# Minibinder variants against a RelE/ParE family toxin

The target is a type II toxin-antitoxin system RelE/ParE family toxin from Parabacteroides johnsonii.

Target sequence: MVEVNSIRWKDGALDDLTTIAQWYSNDDRPQVAEKIVAEILHSIDLLMTNPCMGRVDILLSDDTMRYRSFVAHPYYKIIYYTDDTNHVVHIMAIWDCRRDIASMKDLLSR

Starting minibinder: MEELEELKKILEELKEEQEKLMKEYKKTRKKPFDKDTDEKLEKLDKSIQRVWKLIFATEREIKELKEELEKQ

Backbone model:
Amino acid sequence: MVEVNSIRWKDGALDDLTTIAQWYSNDDRPQVAEKIVAEILHSIDLLMTNPCMGRVDILLSDDTMRYRSFVAHPYYKIIYYTDDTNHVVHIMAIWDCRRDIASMKDLLSR
Amino acid sequence: MEELEELKKILEELKEEQEKLMKEYKKTRKKPFDKDTDEKLEKLDKSIQRVWKLIFATEREIKELKEELEKQ
């Protein structure tokens, strides 16, 4: 069992969350933004105690990085990896599941 | 009218605070792993979450007030 002491957000992942919140607020649906942000944050809290609950994302992973994903909402998944050396879950991206895989690889290369 | 403008001002101030918190988070995250840094990041994360809640509440108030004024 991997023990996790903390969560660290990569710069891009914080930007992803901001972009999602702004999209719904700019569409005059701040209640939707609030619910989605809350669901994403709740899922990240669950990753602290269950860091392997997201499946390994074979399409994103390669020999150098093993990314996991967890569906936090029908439209959004959390892309993350576990750092066993430092006991940290790194939140790499919040991905819109309706976008194609090529766009997701570009997002991770930020 | 003055109430709506006050809410818009509050919203802008909250967004500026959120930007400051996110900049501080991004700066702090780059430091080496240690207990003090982890604690600071945790406090920043909770502050960012708190400011999100205030932003959404303020946006709801603005939306409700605009809808009420349109009914008049």

All structures and outcomes below are computed predictions, not experimental measurements.

## 1. F56M

F56M, in the binder's second helix, is expected to hurt. Phe56 packs against target Ala21, Ala33, Glu34 and Val37, and the flexible methionine keeps all but Ala21. Elsewhere, the binder gains packing on target Leu14 and Leu17 but loses backbone hydrogen bonds to target Arg8 and contact with His90. These mixed changes offer no clear cause.

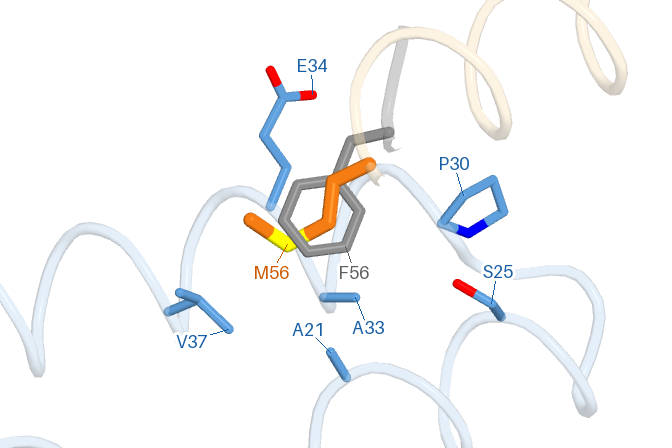
F56M near target Ala21, Ala33, Glu34 and Val37, with the old side chain gray, the new one orange and target residues blue. Each close-up shows one of several predicted models, with close polar atoms joined by dashes; the discussion ignores those that don't recur across predictions.

## 2. Y25F

Y25F, in the first helix, is expected to reduce affinity sharply. Tyr25 packs against target Trp9 and Leu14 and hydrogen-bonds to the Trp9 backbone. Phenylalanine lacks only the hydroxyl, yet the model can no longer place the binder reliably, suggesting that this hydrogen bond anchors it.

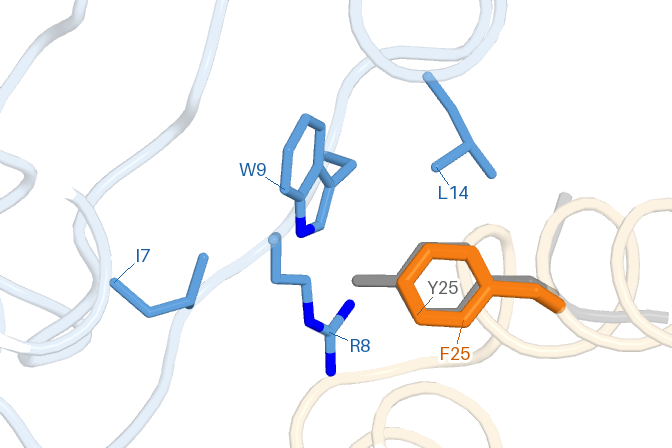
Y25F beside target Trp9 and Leu14.

## 3. Y25S

A large drop in affinity is expected from Y25S. No dependable binding mode emerges. Serine has a hydroxyl, but is probably too short to reach the target's Trp9 backbone or cover Leu14.

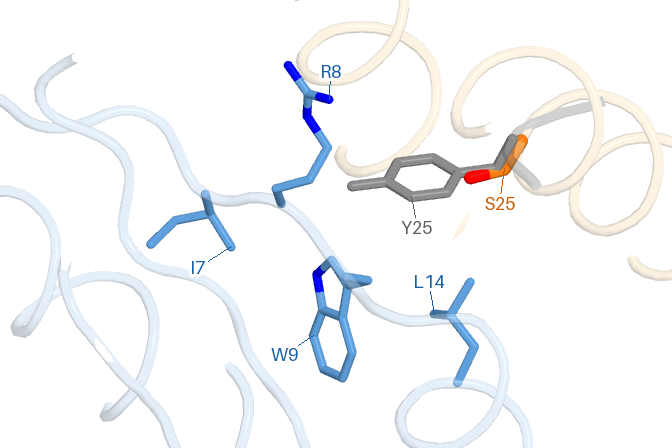
Y25S with target Trp9 and Leu14.

## 4. Y25Q and F33D

Together, Y25Q and F33D are expected to hurt badly. The binder's placement becomes uncertain. Glutamine removes the tyrosine ring, while aspartate puts a charge in the binder's loop, where Phe33 lies against target Arg8, Asn86, Val88 and His90. Losing Tyr25 could be enough, but the swaps are not separated here.

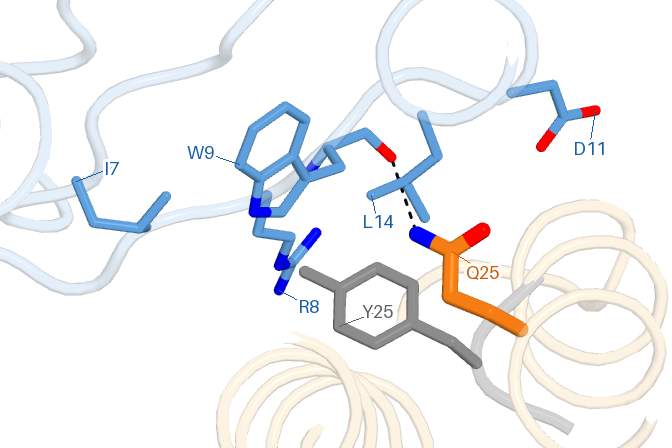
Y25Q near target Trp9, Asp11 and Leu14.

## 5. F33M and R60N

Pairing F33M with R60N is expected to leave affinity about the same. Met33 keeps target Arg8 and Asn86 but gives up Val88 and His90. In the second helix, Asn60 trades arginine's salt bridge with target Glu34 for hydrogen bonds to Glu34 and the Gln31 backbone, and adds packing on Pro30. Backbone hydrogen bonds to target Arg8 also disappear. Gains and losses may cancel, and neither swap is kept.

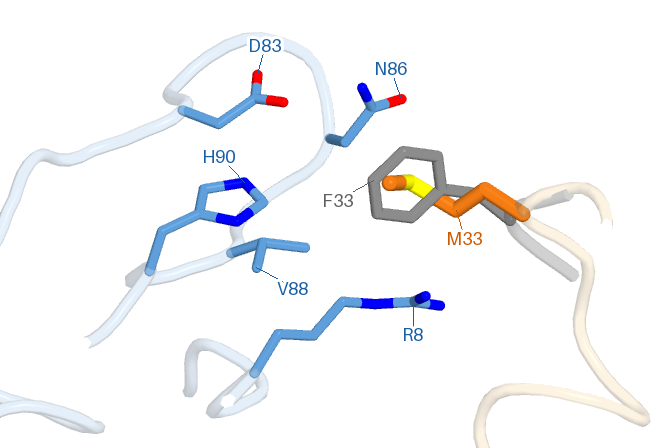
F33M among target Arg8, Asn86, Val88 and His90.

## 6. F56T

F56T is expected to enhance affinity. The small, branched threonine packs against target Ala33 and Glu34, releasing Ala21 and Val37. Binder Trp52 shifts from target Thr18 toward Trp9 and Leu14, and binder Met22 also reaches Leu14. A smaller residue may let the helix settle better, although methionine brings similar shifts without the benefit. This variant becomes the best design so far.

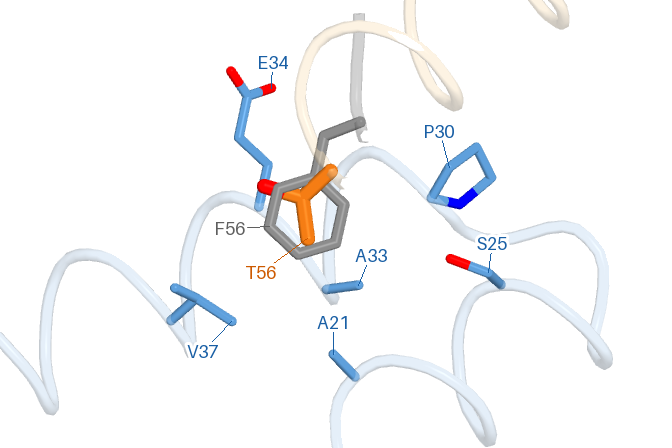
F56T facing target Ala21, Ala33, Glu34 and Val37.

## 7. Y25F and R29E

Combining Y25F with R29E is expected to reduce affinity greatly. Arg29, in the first helix, hydrogen-bonds to the target's Trp9 backbone and sits close to the like-charged Lys10. Glutamate would remove that repulsion, but neither new side chain can donate a hydrogen bond to Trp9. As with Y25F alone, the model finds no convincing complex.

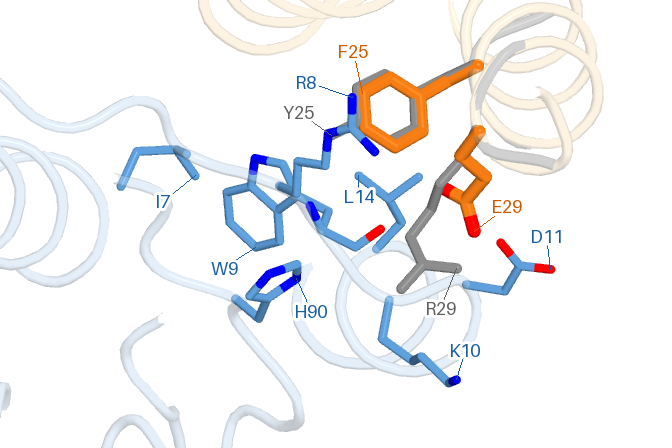
R29E and Y25F laid onto the earlier design's pose, near target Trp9, Lys10 and Leu14.

## 8. E42L and K63P

E42L with K63P, both in the second helix, is expected to hurt. Glu42 only grazes target Ser6, and leucine finds no lasting partner. Lys63 hydrogen-bonds to the target's Asp28 backbone and packs on Pro30, whereas proline just brushes Pro30. The lost bond and proline's tendency to disrupt helices are plausible causes, though neither swap is tested alone.

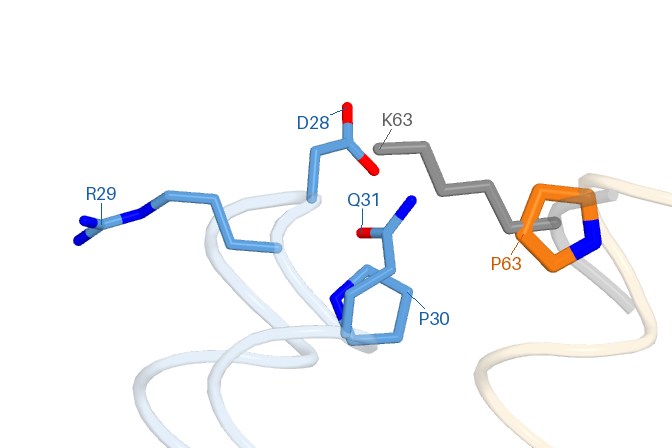
K63P beside target Asp28 and Pro30.

## 9. R60Q

On its own, R60Q is expected to reduce affinity substantially. Arg60 packs against target Gln31 and Glu34 and forms a salt bridge with the latter. Neutral glutamine touches Pro30 and Gln31 and bonds to the Gln31 backbone, but loses Glu34 altogether, which probably accounts for the drop.

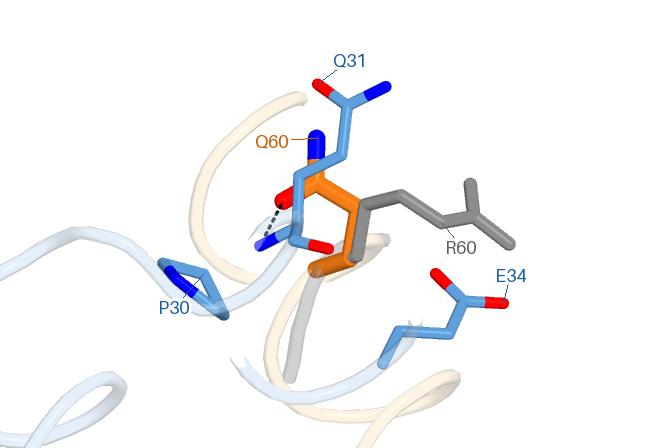
R60Q with target Pro30, Gln31 and Glu34.

## 10. Q18H

Little change in affinity is expected from Q18H, in the first helix. Gln18 hardly reaches target Thr18, while the histidine ring packs against it. The added contact appears to be worth little, and the swap is not kept.

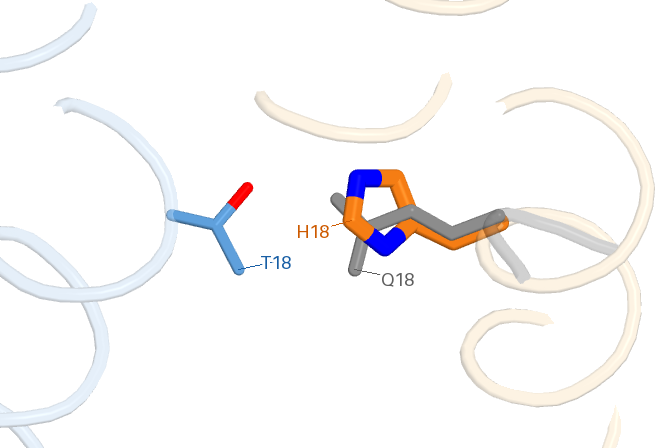
Q18H next to target Thr18.

## 11. D45I

D45I, in the second helix, is expected neither to help nor to hurt. Aspartate's hydrogen bond to target Trp9 gives way to isoleucine packing on the same residue. Tryptophan offers both a polar NH and a nonpolar face, so the exchange may be even. Asp45 stays.

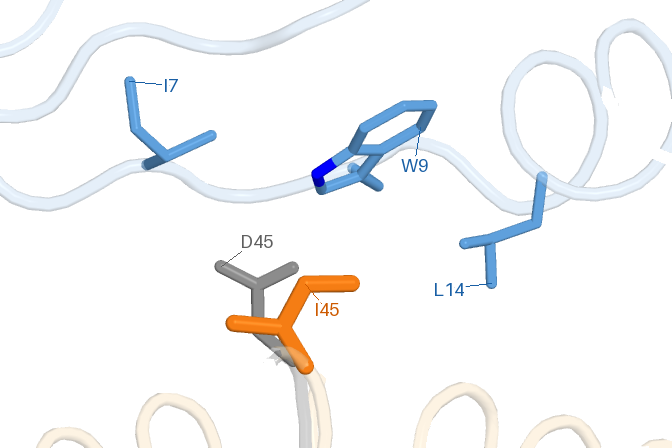
D45I beside target Trp9.

## 12. R29T and R60K

The pair R29T and R60K is expected to hurt severely. The binder has no reliable predicted position. Threonine is probably too short to replace Arg29 at the target's Trp9 backbone, while lysine keeps Arg60's charge opposite target Glu34 but has less reach and fewer hydrogen-bond donors. Either swap could be responsible.

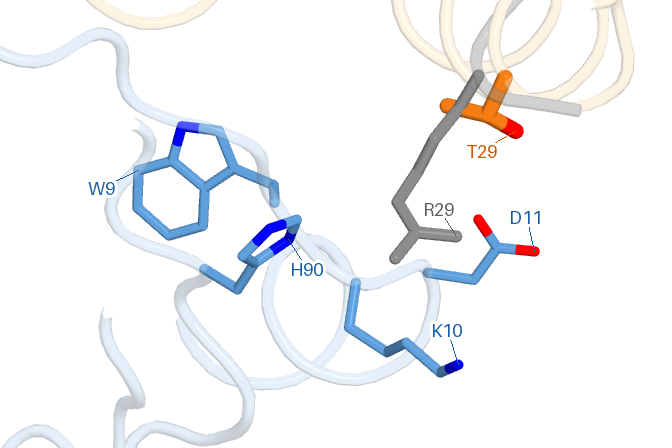
R29T laid onto the earlier design's pose, near target Trp9 and Lys10.

## 13. F33V and E42D

F33V together with E42D is expected to help. Val33 gives up phenylalanine's packing on target Arg8 and Asn86, while Asp42 forms a salt bridge with Arg8 that Glu42 does not. Binder Asp38 adds a backbone hydrogen bond to Arg8, binder Thr56 reaches target Val37, and binder Arg29 stops packing on target Lys10. Better polar pairing around Arg8 is a plausible reason, but neither swap can take sole credit. Both are carried forward in the new best design so far.

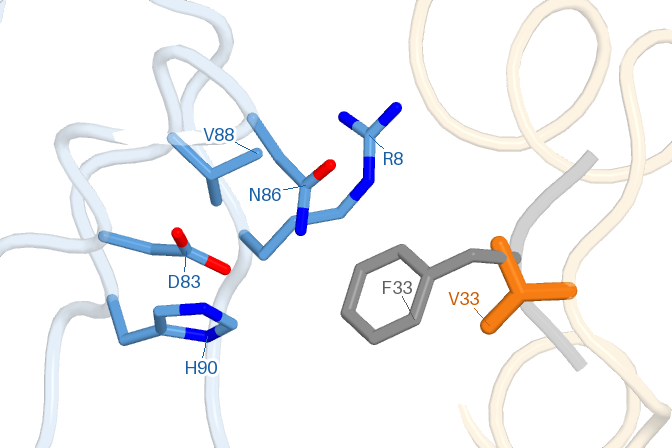
F33V near target Arg8, Asn86, Val88 and His90.

## 14. K15R and L41V

Affinity is expected to fall steeply with K15R and L41V. The model cannot settle on a complex. Lys15, in the first helix, has no stable target contact, whereas binder Leu41, in the second, packs against target Arg8. Valine is shorter and less suited to helices, making it the likelier, though unconfirmed, cause.

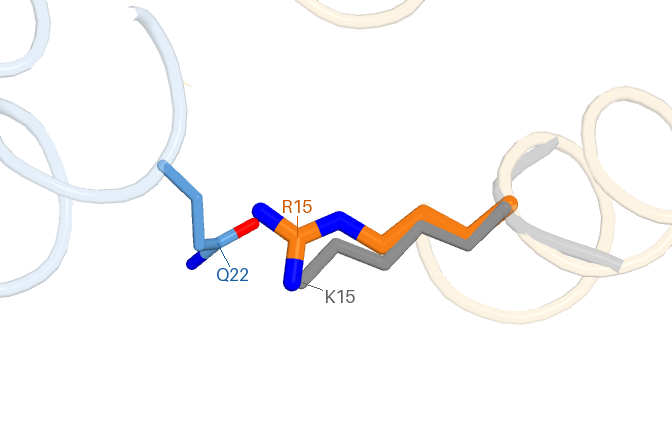
K15R laid onto the earlier design's pose, near target Gln22.

## 15. R60E

R60E is expected to reduce affinity by a wide margin. Glutamate still packs on target Gln31, but the salt bridge with target Glu34 becomes a close approach of negative charges. Repulsion probably compounds the loss of the bridge.

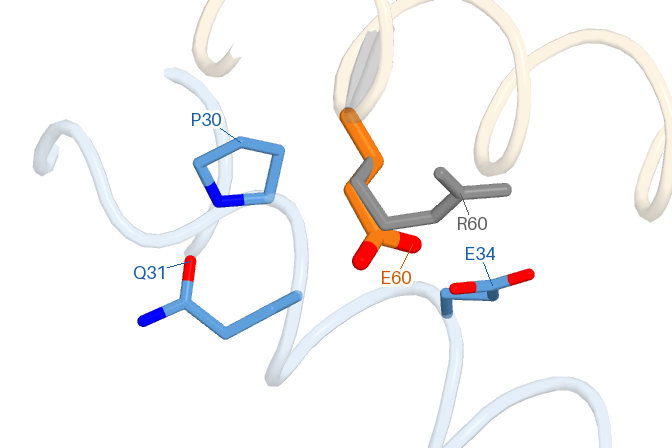
R60E facing target Gln31 and Glu34.

## 16. T56M and R60N

Made together, T56M and R60N are expected to hurt considerably. Met56 adds target Ala21 to threonine's contacts, and binder Lys63 gains a salt bridge with target Asp28. Asn60, however, holds target Glu34 by a hydrogen bond instead of a salt bridge. Methionine's earlier showing suggests that it contributes to the decline, and asparagine's share is unclear.

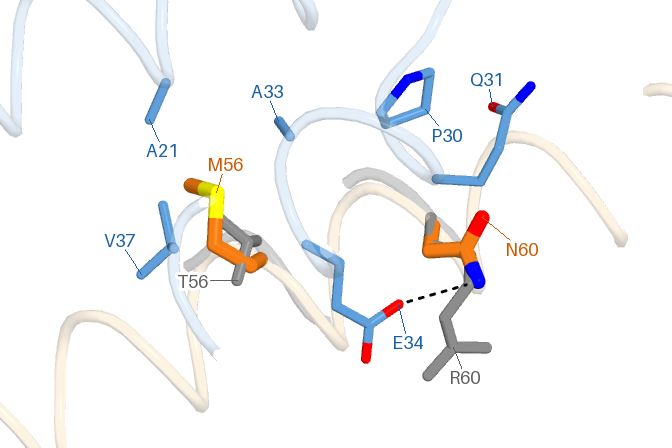
T56M and R60N with target Ala21, Gln31, Ala33, Glu34 and Val37.

## 17. E59T

E59T, in the second helix, is expected to make no real difference. Glutamate's hydrogen bond to target Ser25 is replaced by threonine packing on target Pro30. The two contacts seem comparable in value, and Glu59 stays.

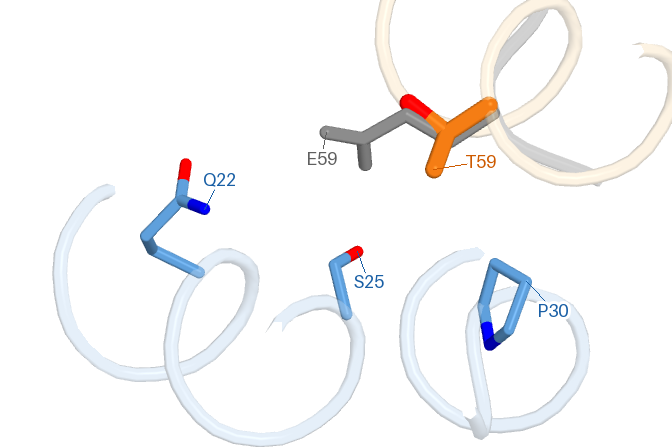
E59T near target Ser25 and Pro30.

## 18. Y25L and Q49E

Y25L combined with Q49E is expected to reduce affinity markedly. No trustworthy binding mode remains. Leucine is hydrophobic but cannot reproduce tyrosine's hydrogen bond to the target's Trp9 backbone. Glutamate adds a charge in the second helix, where Gln49 packs against the target's nonpolar Leu41. Losing Tyr25 may suffice, leaving the effect of Q49E unknown.

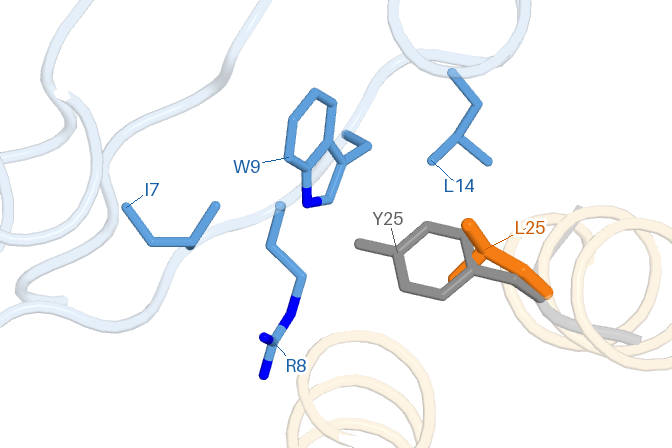
Y25L laid onto the earlier design's pose, beside target Trp9 and Leu14.

## The best design

The best design overall is variant 13, which carries F33V, E42D and F56T. It has a confidently modelled interface and is expected to bind far more strongly than the starting minibinder.

Final sequence: MEELEELKKILEELKEEQEKLMKEYKKTRKKPVDKDTDEKLDKLDKSIQRVWKLITATEREIKELKEELEKQ

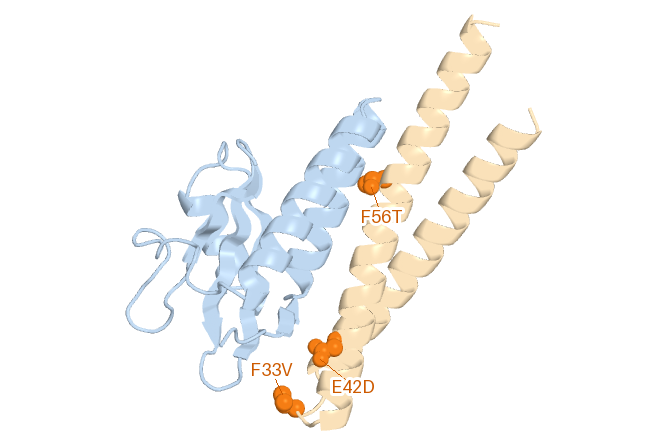
The final complex, with the target pale blue, the binder pale orange and side chains that differ from the start shown as orange spheres.

## What the target wants from a binder

The predictions favor tyrosine at binder position 25, packing on target Trp9 and Leu14 while hydrogen-bonding to the Trp9 backbone. They also favor arginine at position 60, opposite target Glu34. Asparagine, which still bonds to Glu34, is tolerated there in only one of its two pairings. At position 56, a small threonine suits the target's Ala33, Glu34 and Val37 better than phenylalanine or methionine.

Around target Arg8, the favored arrangement is binder Asp38 and Asp42 flanking Leu41, with no need for an aromatic residue at position 33. Binder Trp52 covers target Trp9, Leu14, Leu17 and Leu41, although it is never varied. Binder Arg29 and Lys63 bond to the target's backbone and seem worth keeping, on the evidence of paired swaps only. Binder positions 18, 45 and 59 each tolerate the alternative tried.

The predictions argue against replacing Tyr25, putting glutamine or an acid at position 60, and adding bulk at position 56. Less certainly, they also disfavor shortening binder Leu41 or placing proline in the second helix.